The target is a leucine rich repeat variant protein from Bifidobacterium adolescentis: MDWFTQVEALRRGGMPLADAVYSKERLVRAEAARHPDLTPRQERVLSRDPEPLVRALIAMRPGLDPDLADALSYDPDAHVLRAVAARLDLTDGQRARLARSEDAVVQSLIGRADAAAWLDGLPFAPEPAEGRKGLFR

The starting binder is a nanobody, numbered sequentially along its chain: QVQLAESGGGLVQPGGSLRLSCSASGGFSAFIIMGWYRQAPGKQRELVASIVLDRDGETNYADSVKGRFTISRDNVEKRVYLEMNNLKPEDTAVYYCNAEGLMRDYWGQGTQVTVSS

Predicted structure:
Amino acid sequence: MDWFTQVEALRRGGMPLADAVYSKERLVRAEAARHPDLTPRQERVLSRDPEPLVRALIAMRPGLDPDLADALSYDPDAHVLRAVAARLDLTDGQRARLARSEDAVVQSLIGRADAAAWLDGLPFAPEPAEGRKGLFR
Amino acid sequence: QVQLAESGGGLVQPGGSLRLSCSASGGFSAFIIMGWYRQAPGKQRELVASIVLDRDGETNYADSVKGRFTISRDNVEKRVYLEMNNLKPEDTAVYYCNAEGLMRDYWGQGTQVTVSS
């Protein structure tokens, strides 16, 4: 079953959230990471996901367990750090750590009231390496 | 503020072809997935096709359109296309562009496709 059918089922309540959390499909796990009914245990599982997209989505959750937010402030992936930097509840330690990031976008998000809106407008994945055309026909 | 704009809808005879286009203000490099949904009168909105943008462009199609429709992206023009071939009366619907960002989904206003002889 493809990931899209599973995502649609999850959205309609036709797939158990626990099955989505442990799906082999990264985009199903990403949809789980957005789900309002995640338990604290499920948040912890997805915060350690091998996919940066999934970890970034956890970092964006309102009311995230402070210990998970702190752990994610050490993430090796710049997109996860951008998601953490966009939070309005950063501790002074987290703010200082993020300010030392090599990623200029992480630095620019810290302390901005509109950071979440900016995050949606920023590239999540690198542009394709193709020349000027990049077109798939 | 992201806005999606569709174009390319219209009236076509059975067996004909149309090409729908979707653009986003500011481009679409921030989106994870873009796709096309359709809704016929009295029916639920359903997926037609999707393309994953944050990787190698994995595509998915509803079974009813496989082999007839093709989704693609143009990184230069910052557009996503739906090429629709061998159109059938049951393809008649309003077609909506959809984009999934990190925080939320964005939807276009829709474009009417009518397949009638």
């Amino acid at each position: 079953m493809d990931w899209f059918t599973q995502v649609e089922a999850l959205r309609r309540g036709g797939m158990p959230l626990a099955d989505a959390v442990y799906s082999k499909e990264r985009l199903v796990r990403a949809e789980a990471a957005r789900h309002p009914d995640l338990t604290p245990r499920q948040e912890r599982v997805l915060s350690r996901d091998p996919e940066p997209l999934v970890r970034a989505l956890i970092a964006m959750r309102p009311g995230l367990d402070p210990d998970l937010a702190d752990a994610l402030s050490y993430d090796p992936d710049a997109h996860v750090l951008r998601a953490v930097a966009a939070r309005l509840d950063l501790t002074d330690g987290q703010r200082a750590r993020l300010a030392r990031s090599e990623d200029a976008v992480v630095q620019s998000l810290i302390g901005r009231a509109d950071a979440a809106a900016w995050l949606d407008g920023l590239p999540f994945a690198p542009e394709p390496a193709e020349g000027r055309k990049g077109l798939f026909r | 503020q992201v806005q999606l704009a569709e174009s390319g809808g219209g009236l076509v005879q059975p067996g004909g072809s149309l090409r729908l286009s979707c653009s986003a203000s500011g481009g679409f490099s921030a989106f994870i997935i873009m796709g096309w949904y359709r809704q016929a009168p009295g029916k639920q909105r359903e997926l037609v096709a999707s393309i994953v943008l944050d990787r190698d462009g994995e595509t998915n199609y509803a079974d009813s359109v496989k082999g007839r429709f093709t989704i693609s992206r143009d990184n230069v023009e910052k557009r996503v296309y739906l090429e629709m071939n061998n159109l059938k009366p049951e393809d008649t619907a309003v077609y909506y562009c959809n984009a999934e960002g990190l925080m939320r989904d964005y939807w276009g206003q829709g474009t009417q496709v009518t397949v009638s002889s």

The site is largely helical. The target offers hydrophobic surface at Trp3, Phe4, Leu27, Leu53, Leu57, Met60, Leu119 and Phe124, along with charges at Glu8, Arg11, Arg26, Arg34, Glu51 and Asp120. All structures and binding outcomes here come from computation, not measurement. Every mutation is in the nanobody, and each variant is compared with the baseline, the best design so far.

What happens with Asp54Glu, Glu58Asn and Tyr106Leu?

Prediction: The modelled interface deteriorates, and no reliable pose emerges. In the baseline, CDR2's Asp54 forms a salt bridge with the target's Arg26, while Glu58 and CDR3's Tyr106 hydrogen-bond to its Trp3 and Asp120. Leucine cannot replace that last bond, but any of the three could be responsible.

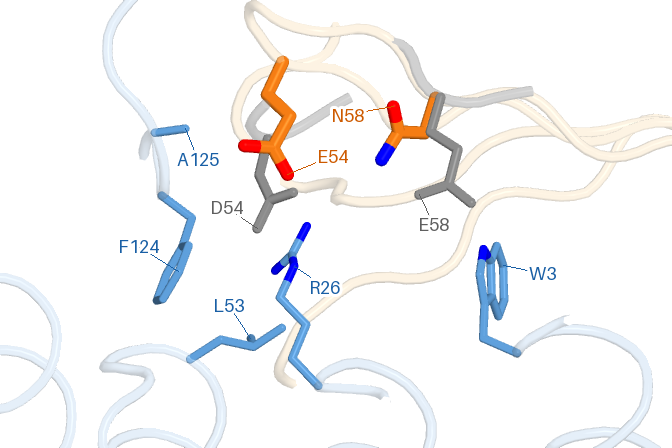
Asp54Glu and Glu58Asn, laid onto the baseline pose near Trp3 and Arg26, with old side chains gray, new ones orange and target residues blue. These views use one predicted model apiece and draw its polar contacts as dashes; the discussion ignores those that don't recur across predictions.

How do Ser29Lys, Met103Lys and Tyr106Phe fare?

Prediction: Together they are expected to reduce affinity. CDR1's Ser29 only grazes the target, while CDR3's Met103 rests on its Met60 and Asp120. Phenylalanine lacks tyrosine's hydrogen-bonding hydroxyl, though with the pose uncertain, the cause stays open.

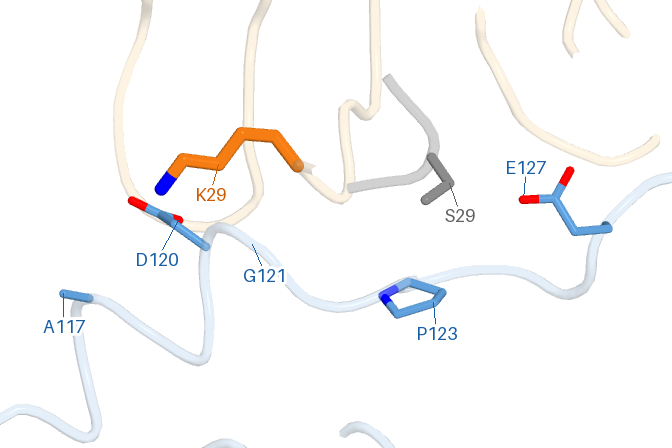
Ser29Lys, laid onto the baseline pose near Asp120, Gly121 and Pro123.

What does Glu58Met do alone?

Prediction: It is predicted to be deleterious, leaving no dependable pose. Methionine replaces the carboxylate that hydrogen-bonds to the target's Trp3, so this position may prefer an acidic side chain to a greasy one.

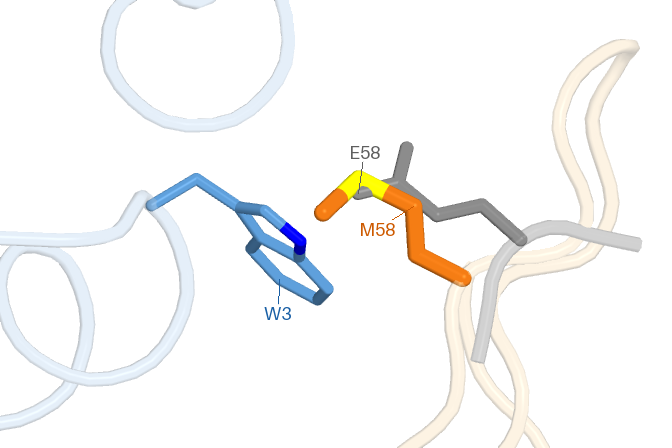
Glu58Met beside the target's Trp3.

What about Ser50Lys in CDR2?

Prediction: The modelled interface rates about the same. Serine just brushes the target's Trp3 and Phe4; lysine lies against both and forms a salt bridge with Glu8. It also approaches the target's Arg11, and that repulsion may cancel the gain. The baseline keeps serine.

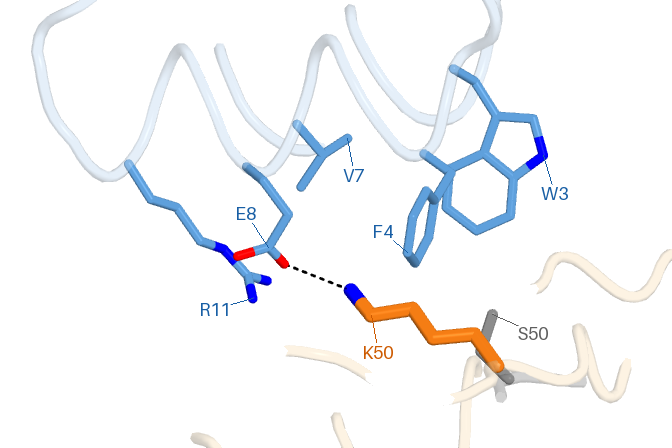
Ser50Lys among Trp3, Phe4, Glu8 and Arg11.

How do Ser29Arg, Ala30Val and Arg55Lys combine?

Prediction: The combination is expected to reduce affinity. CDR1's Ala30 sits against the target's Gly121 and Leu122, while CDR2's Arg55 pairs with Glu51 and leans on Arg26 despite their like charges. Valine adds bulk and lysine shortens the reach, but without a settled pose neither can be blamed.

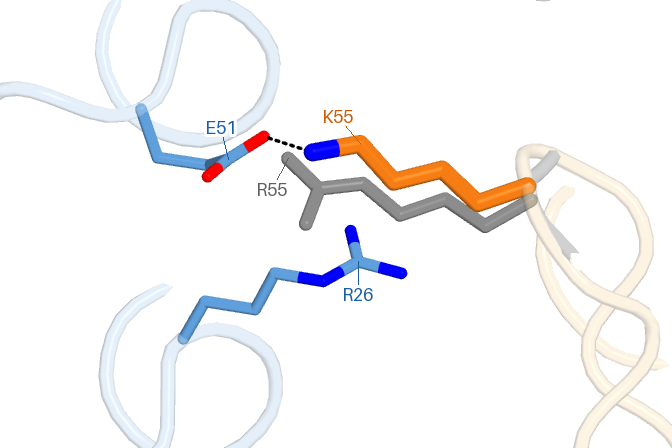
Arg55Lys near Arg26 and Glu51.

What comes of Ala30Ser?

Prediction: This mutation is predicted to be neutral and is not kept. Alanine's packing gives way to glancing contact along the target's Asp120 to Phe124, suggesting that either small side chain will do.

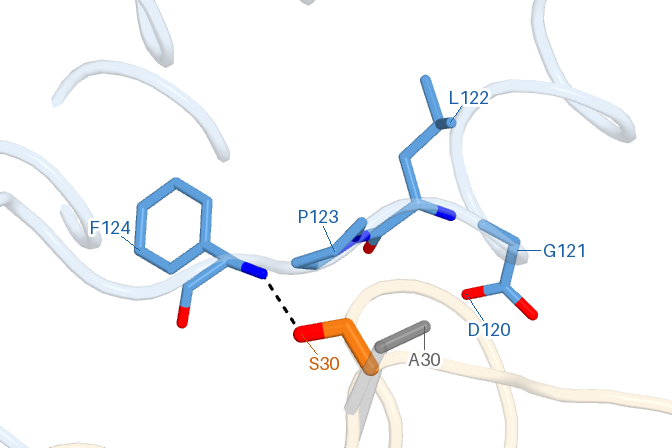
Ala30Ser alongside the stretch from Asp120 to Phe124.

What follows from Ser29Tyr, Arg55Tyr and Tyr106Lys?

Prediction: The modelled interface deteriorates, with no trustworthy placement of the binder. Position 29 grows much larger, and position 55 gives up the charge that pairs with the target's Glu51. Lysine at 106 could in principle pair with Asp120, yet does not rescue the set.

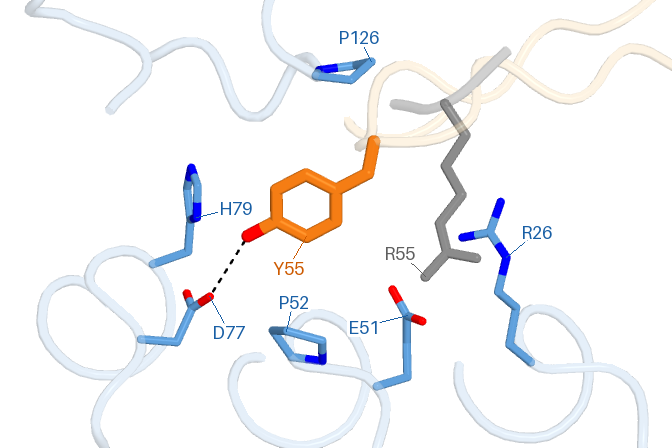
Arg55Tyr near Arg26, Glu51 and Pro52.

What is the effect of Leu102Lys with Tyr106Trp?

Prediction: The pair is predicted to be deleterious. CDR3's Leu102 nestles among the target's Leu57, Met60, Leu119 and Phe124, an oily patch where a charge is probably costly. The new pose is unresolved, however, and losing the hydroxyl at 106 may also matter.

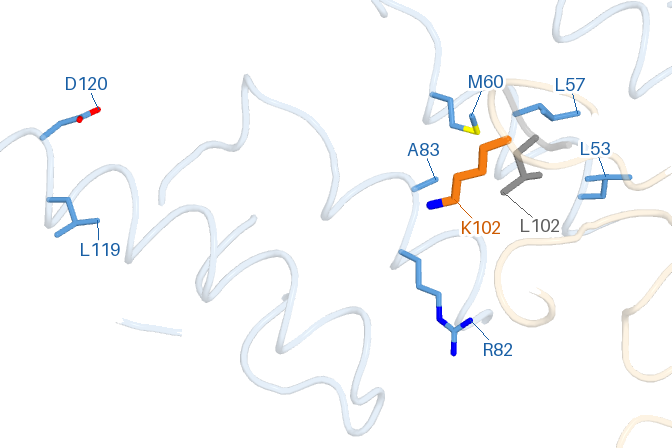
Leu102Lys near Leu53, Leu57, Met60 and Leu119.

How does Glu58Asp fare with Gly101Arg?

Prediction: The modelled interface improves, and both mutations enter the baseline. Asp58 stays acidic but no longer reaches the target, so the Trp3 hydrogen bond is dispensable here. In CDR3, Gly101's backbone bond to the target's Arg34 gives way to Arg101 lying against Asp120, while Leu102's backbone now bonds to Arg34. A positive side chain plausibly suits that acidic neighbour, though neither mutation is tested alone.

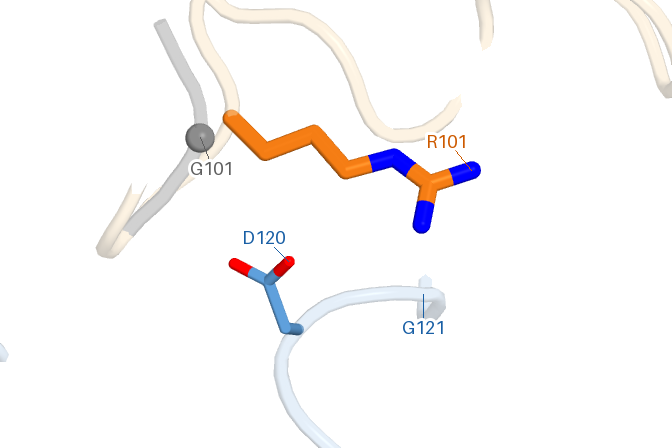
Gly101Arg beside Asp120 and Gly121.

What does Ser29Ile do?

Prediction: It is expected to reduce affinity. Ser29 now rests on the target's Pro123, whereas isoleucine finds no lasting contact. The binder's Glu100 also nears the target's like-charged Glu31. A larger side chain may fit this loop poorly, but the contacts leave the reason uncertain.

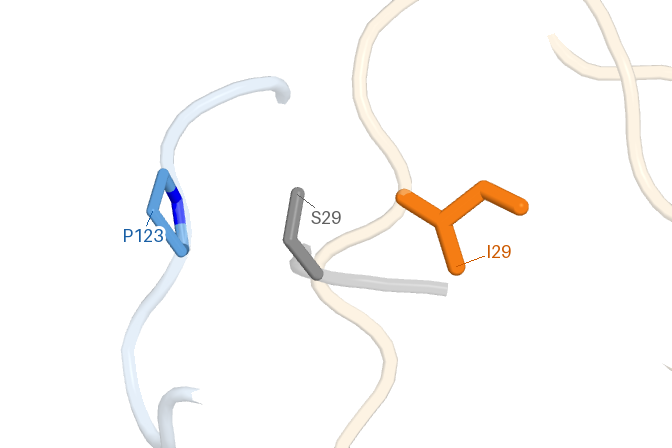
Ser29Ile near Pro123.

What about Arg101His and Leu102Val?

Prediction: The modelled interface deteriorates sharply, and no credible pose remains. Histidine is shorter than the arginine resting on the target's Asp120 and mostly uncharged, while valine has less reach into the hydrophobic patch. Either change could unseat CDR3.

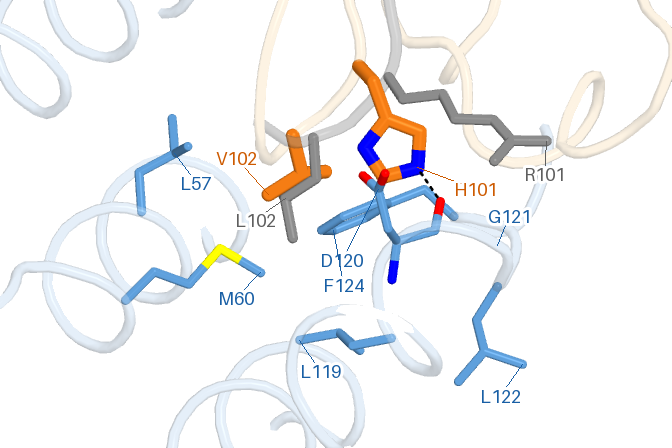
Leu102Val and Arg101His near Leu57, Met60, Leu119, Asp120 and Phe124.

Where do Ser29Arg, Val52Ala and Asp54Ser lead?

Prediction: They are predicted to be strongly deleterious, and the binder's placement becomes uncertain. Alanine trims the CDR2 side chain touching the target's Trp3 and Leu27, serine at 54 cannot form the Arg26 salt bridge, and arginine adds bulk near Pro123. Their shares cannot be separated.

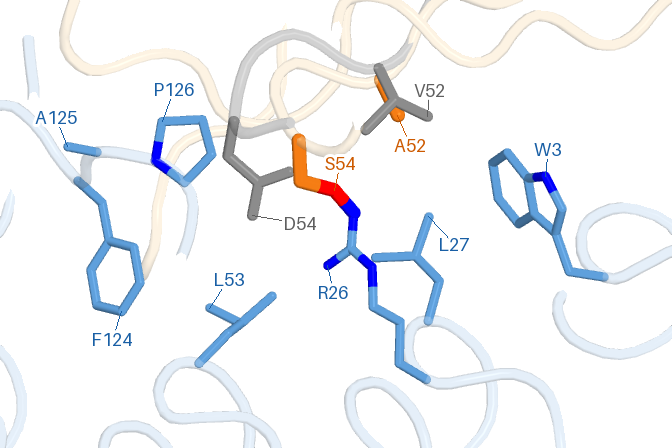
Asp54Ser and Val52Ala near Trp3, Arg26 and Leu27.

What happens with Ile33Val, Glu100Leu and Met103Lys?

Prediction: This trio is expected to enhance affinity and joins the baseline. CDR1's Val33 still covers the target's Trp3 and Leu27, and Lys103 preserves the Met60 packing and the backbone bond to Asp120. Leu100 gives up the salt bridge to the target's Arg11, but the binder's Asp105 takes it over, and Arg101 forms one with Asp120. A more positive CDR3 may suit this region, though the credit belongs to the set.

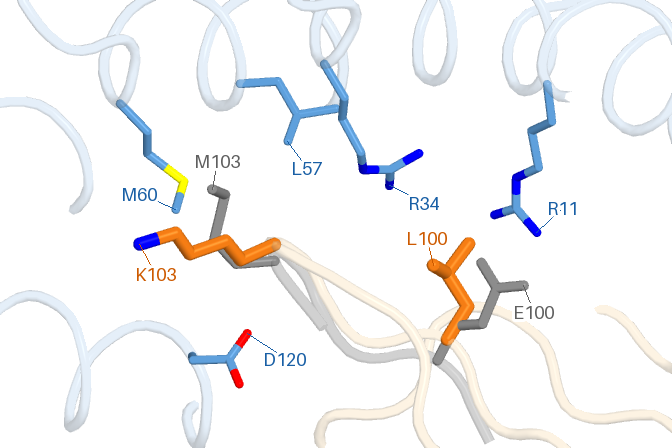
Met103Lys and Glu100Leu with Arg11, Arg34, Met60 and Asp120.

What is the effect of Met34Ala in CDR1?

Prediction: It is predicted to be beneficial and is carried forward. Neither side chain holds a contact with the target, so the contacts offer no explanation. An indirect effect on the nanobody's loops is possible.

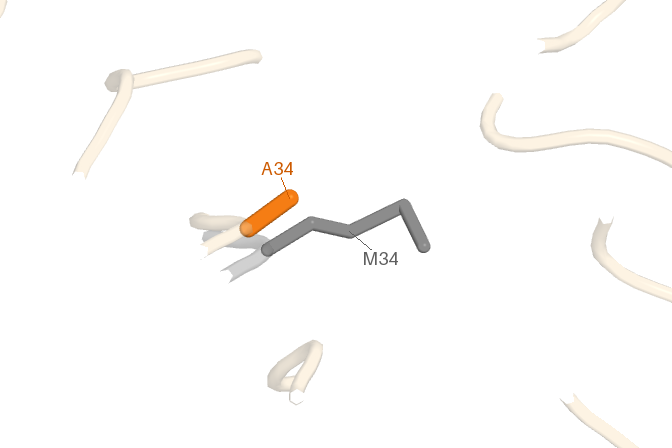
Met34Ala, with no target residue close enough to draw.

How do Ala30Ser and Leu102Met fare?

Prediction: The modelled interface is essentially unchanged, so the baseline stands. Serine touches the target's Gly121 as alanine does. Met102 keeps the Arg34 backbone bond and most of the packing, trading the target's Leu119 for Leu53 and Ala56. The patch seems to accept another long hydrophobic side chain.

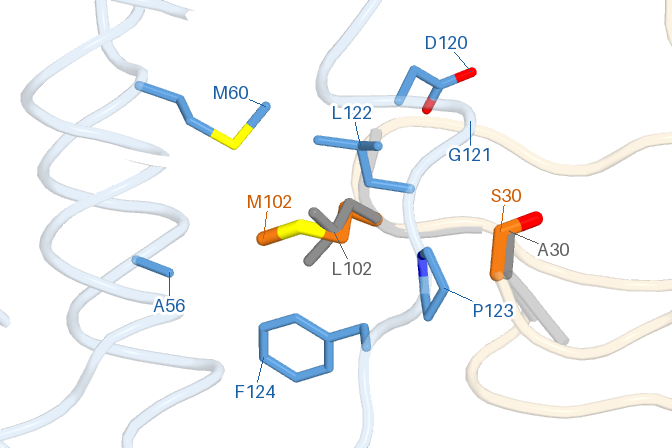
Leu102Met and Ala30Ser near Ala56, Met60, Gly121 and Phe124.

What comes of Leu100Tyr, Leu102Ile and Asp105Ser?

Prediction: They are expected to reduce affinity greatly. Position 100 shifts from packing on the target's Arg34 to hydrogen-bonding with Arg11, while Ser105 abandons the Arg11 salt bridge. Ile102 reaches the target's Leu53 but loses Leu57, Leu119 and the Arg34 backbone bond. Like valine, isoleucine branches close to the backbone, which may fit badly here, although neither is tested alone.

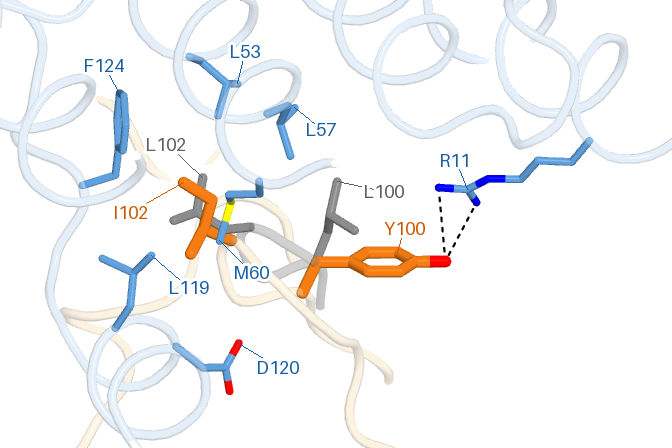
Leu102Ile and Leu100Tyr with Arg11, Leu53, Met60 and Phe124.

The best design overall carries Ile33Val, Met34Ala, Glu58Asp, Glu100Leu, Gly101Arg and Met103Lys. Its modelled interface is far better than the starting one, though only moderately confident: QVQLAESGGGLVQPGGSLRLSCSASGGFSAFIVAGWYRQAPGKQRELVASIVLDRDGDTNYADSVKGRFTISRDNVEKRVYLEMNNLKPEDTAVYYCNALRLKRDYWGQGTQVTVSS

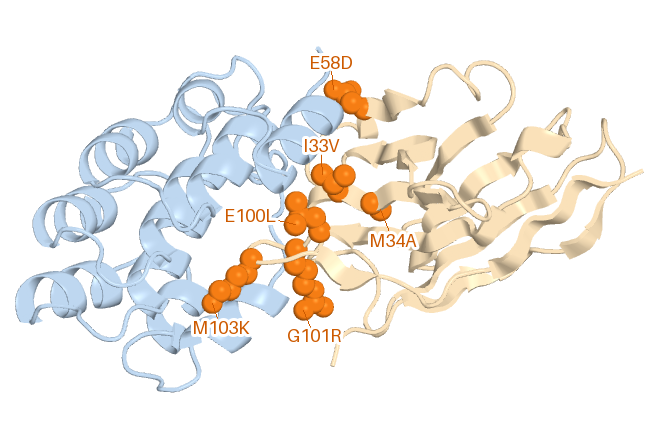
The final complex, with the target pale blue, the binder pale orange and side chains that differ from the start as orange spheres.

The predictions favor a binder anchored by CDR3, with leucine or methionine at 102 in the target's hydrophobic patch around Leu57, Met60 and Phe124. Beside it, the favored design has Arg101 and Lys103 at the target's Asp120, Leu100 against its Arg34, and an acidic Asp105 for its Arg11. CDR2 supplies matching charges, Asp54 for Arg26 and Arg55 for Glu51. The binder's Ile32 covers the target's Leu53 and Phe124, and Val33 its Trp3 and Leu27. From the framework, Leu47 and Asn60 rest on the target's Phe4, and Tyr37 hydrogen-bonds to its Glu8.

The predictions also favor small residues at binder positions 29, 30 and 34, and an acidic one at 58. Ser29Ile and Glu58Met are each predicted to be deleterious alone. Lysine, valine or isoleucine at 102, and replacements for Asp54, Arg55, Asp105 or Tyr106, also look worth avoiding, though that evidence comes only from combined mutations.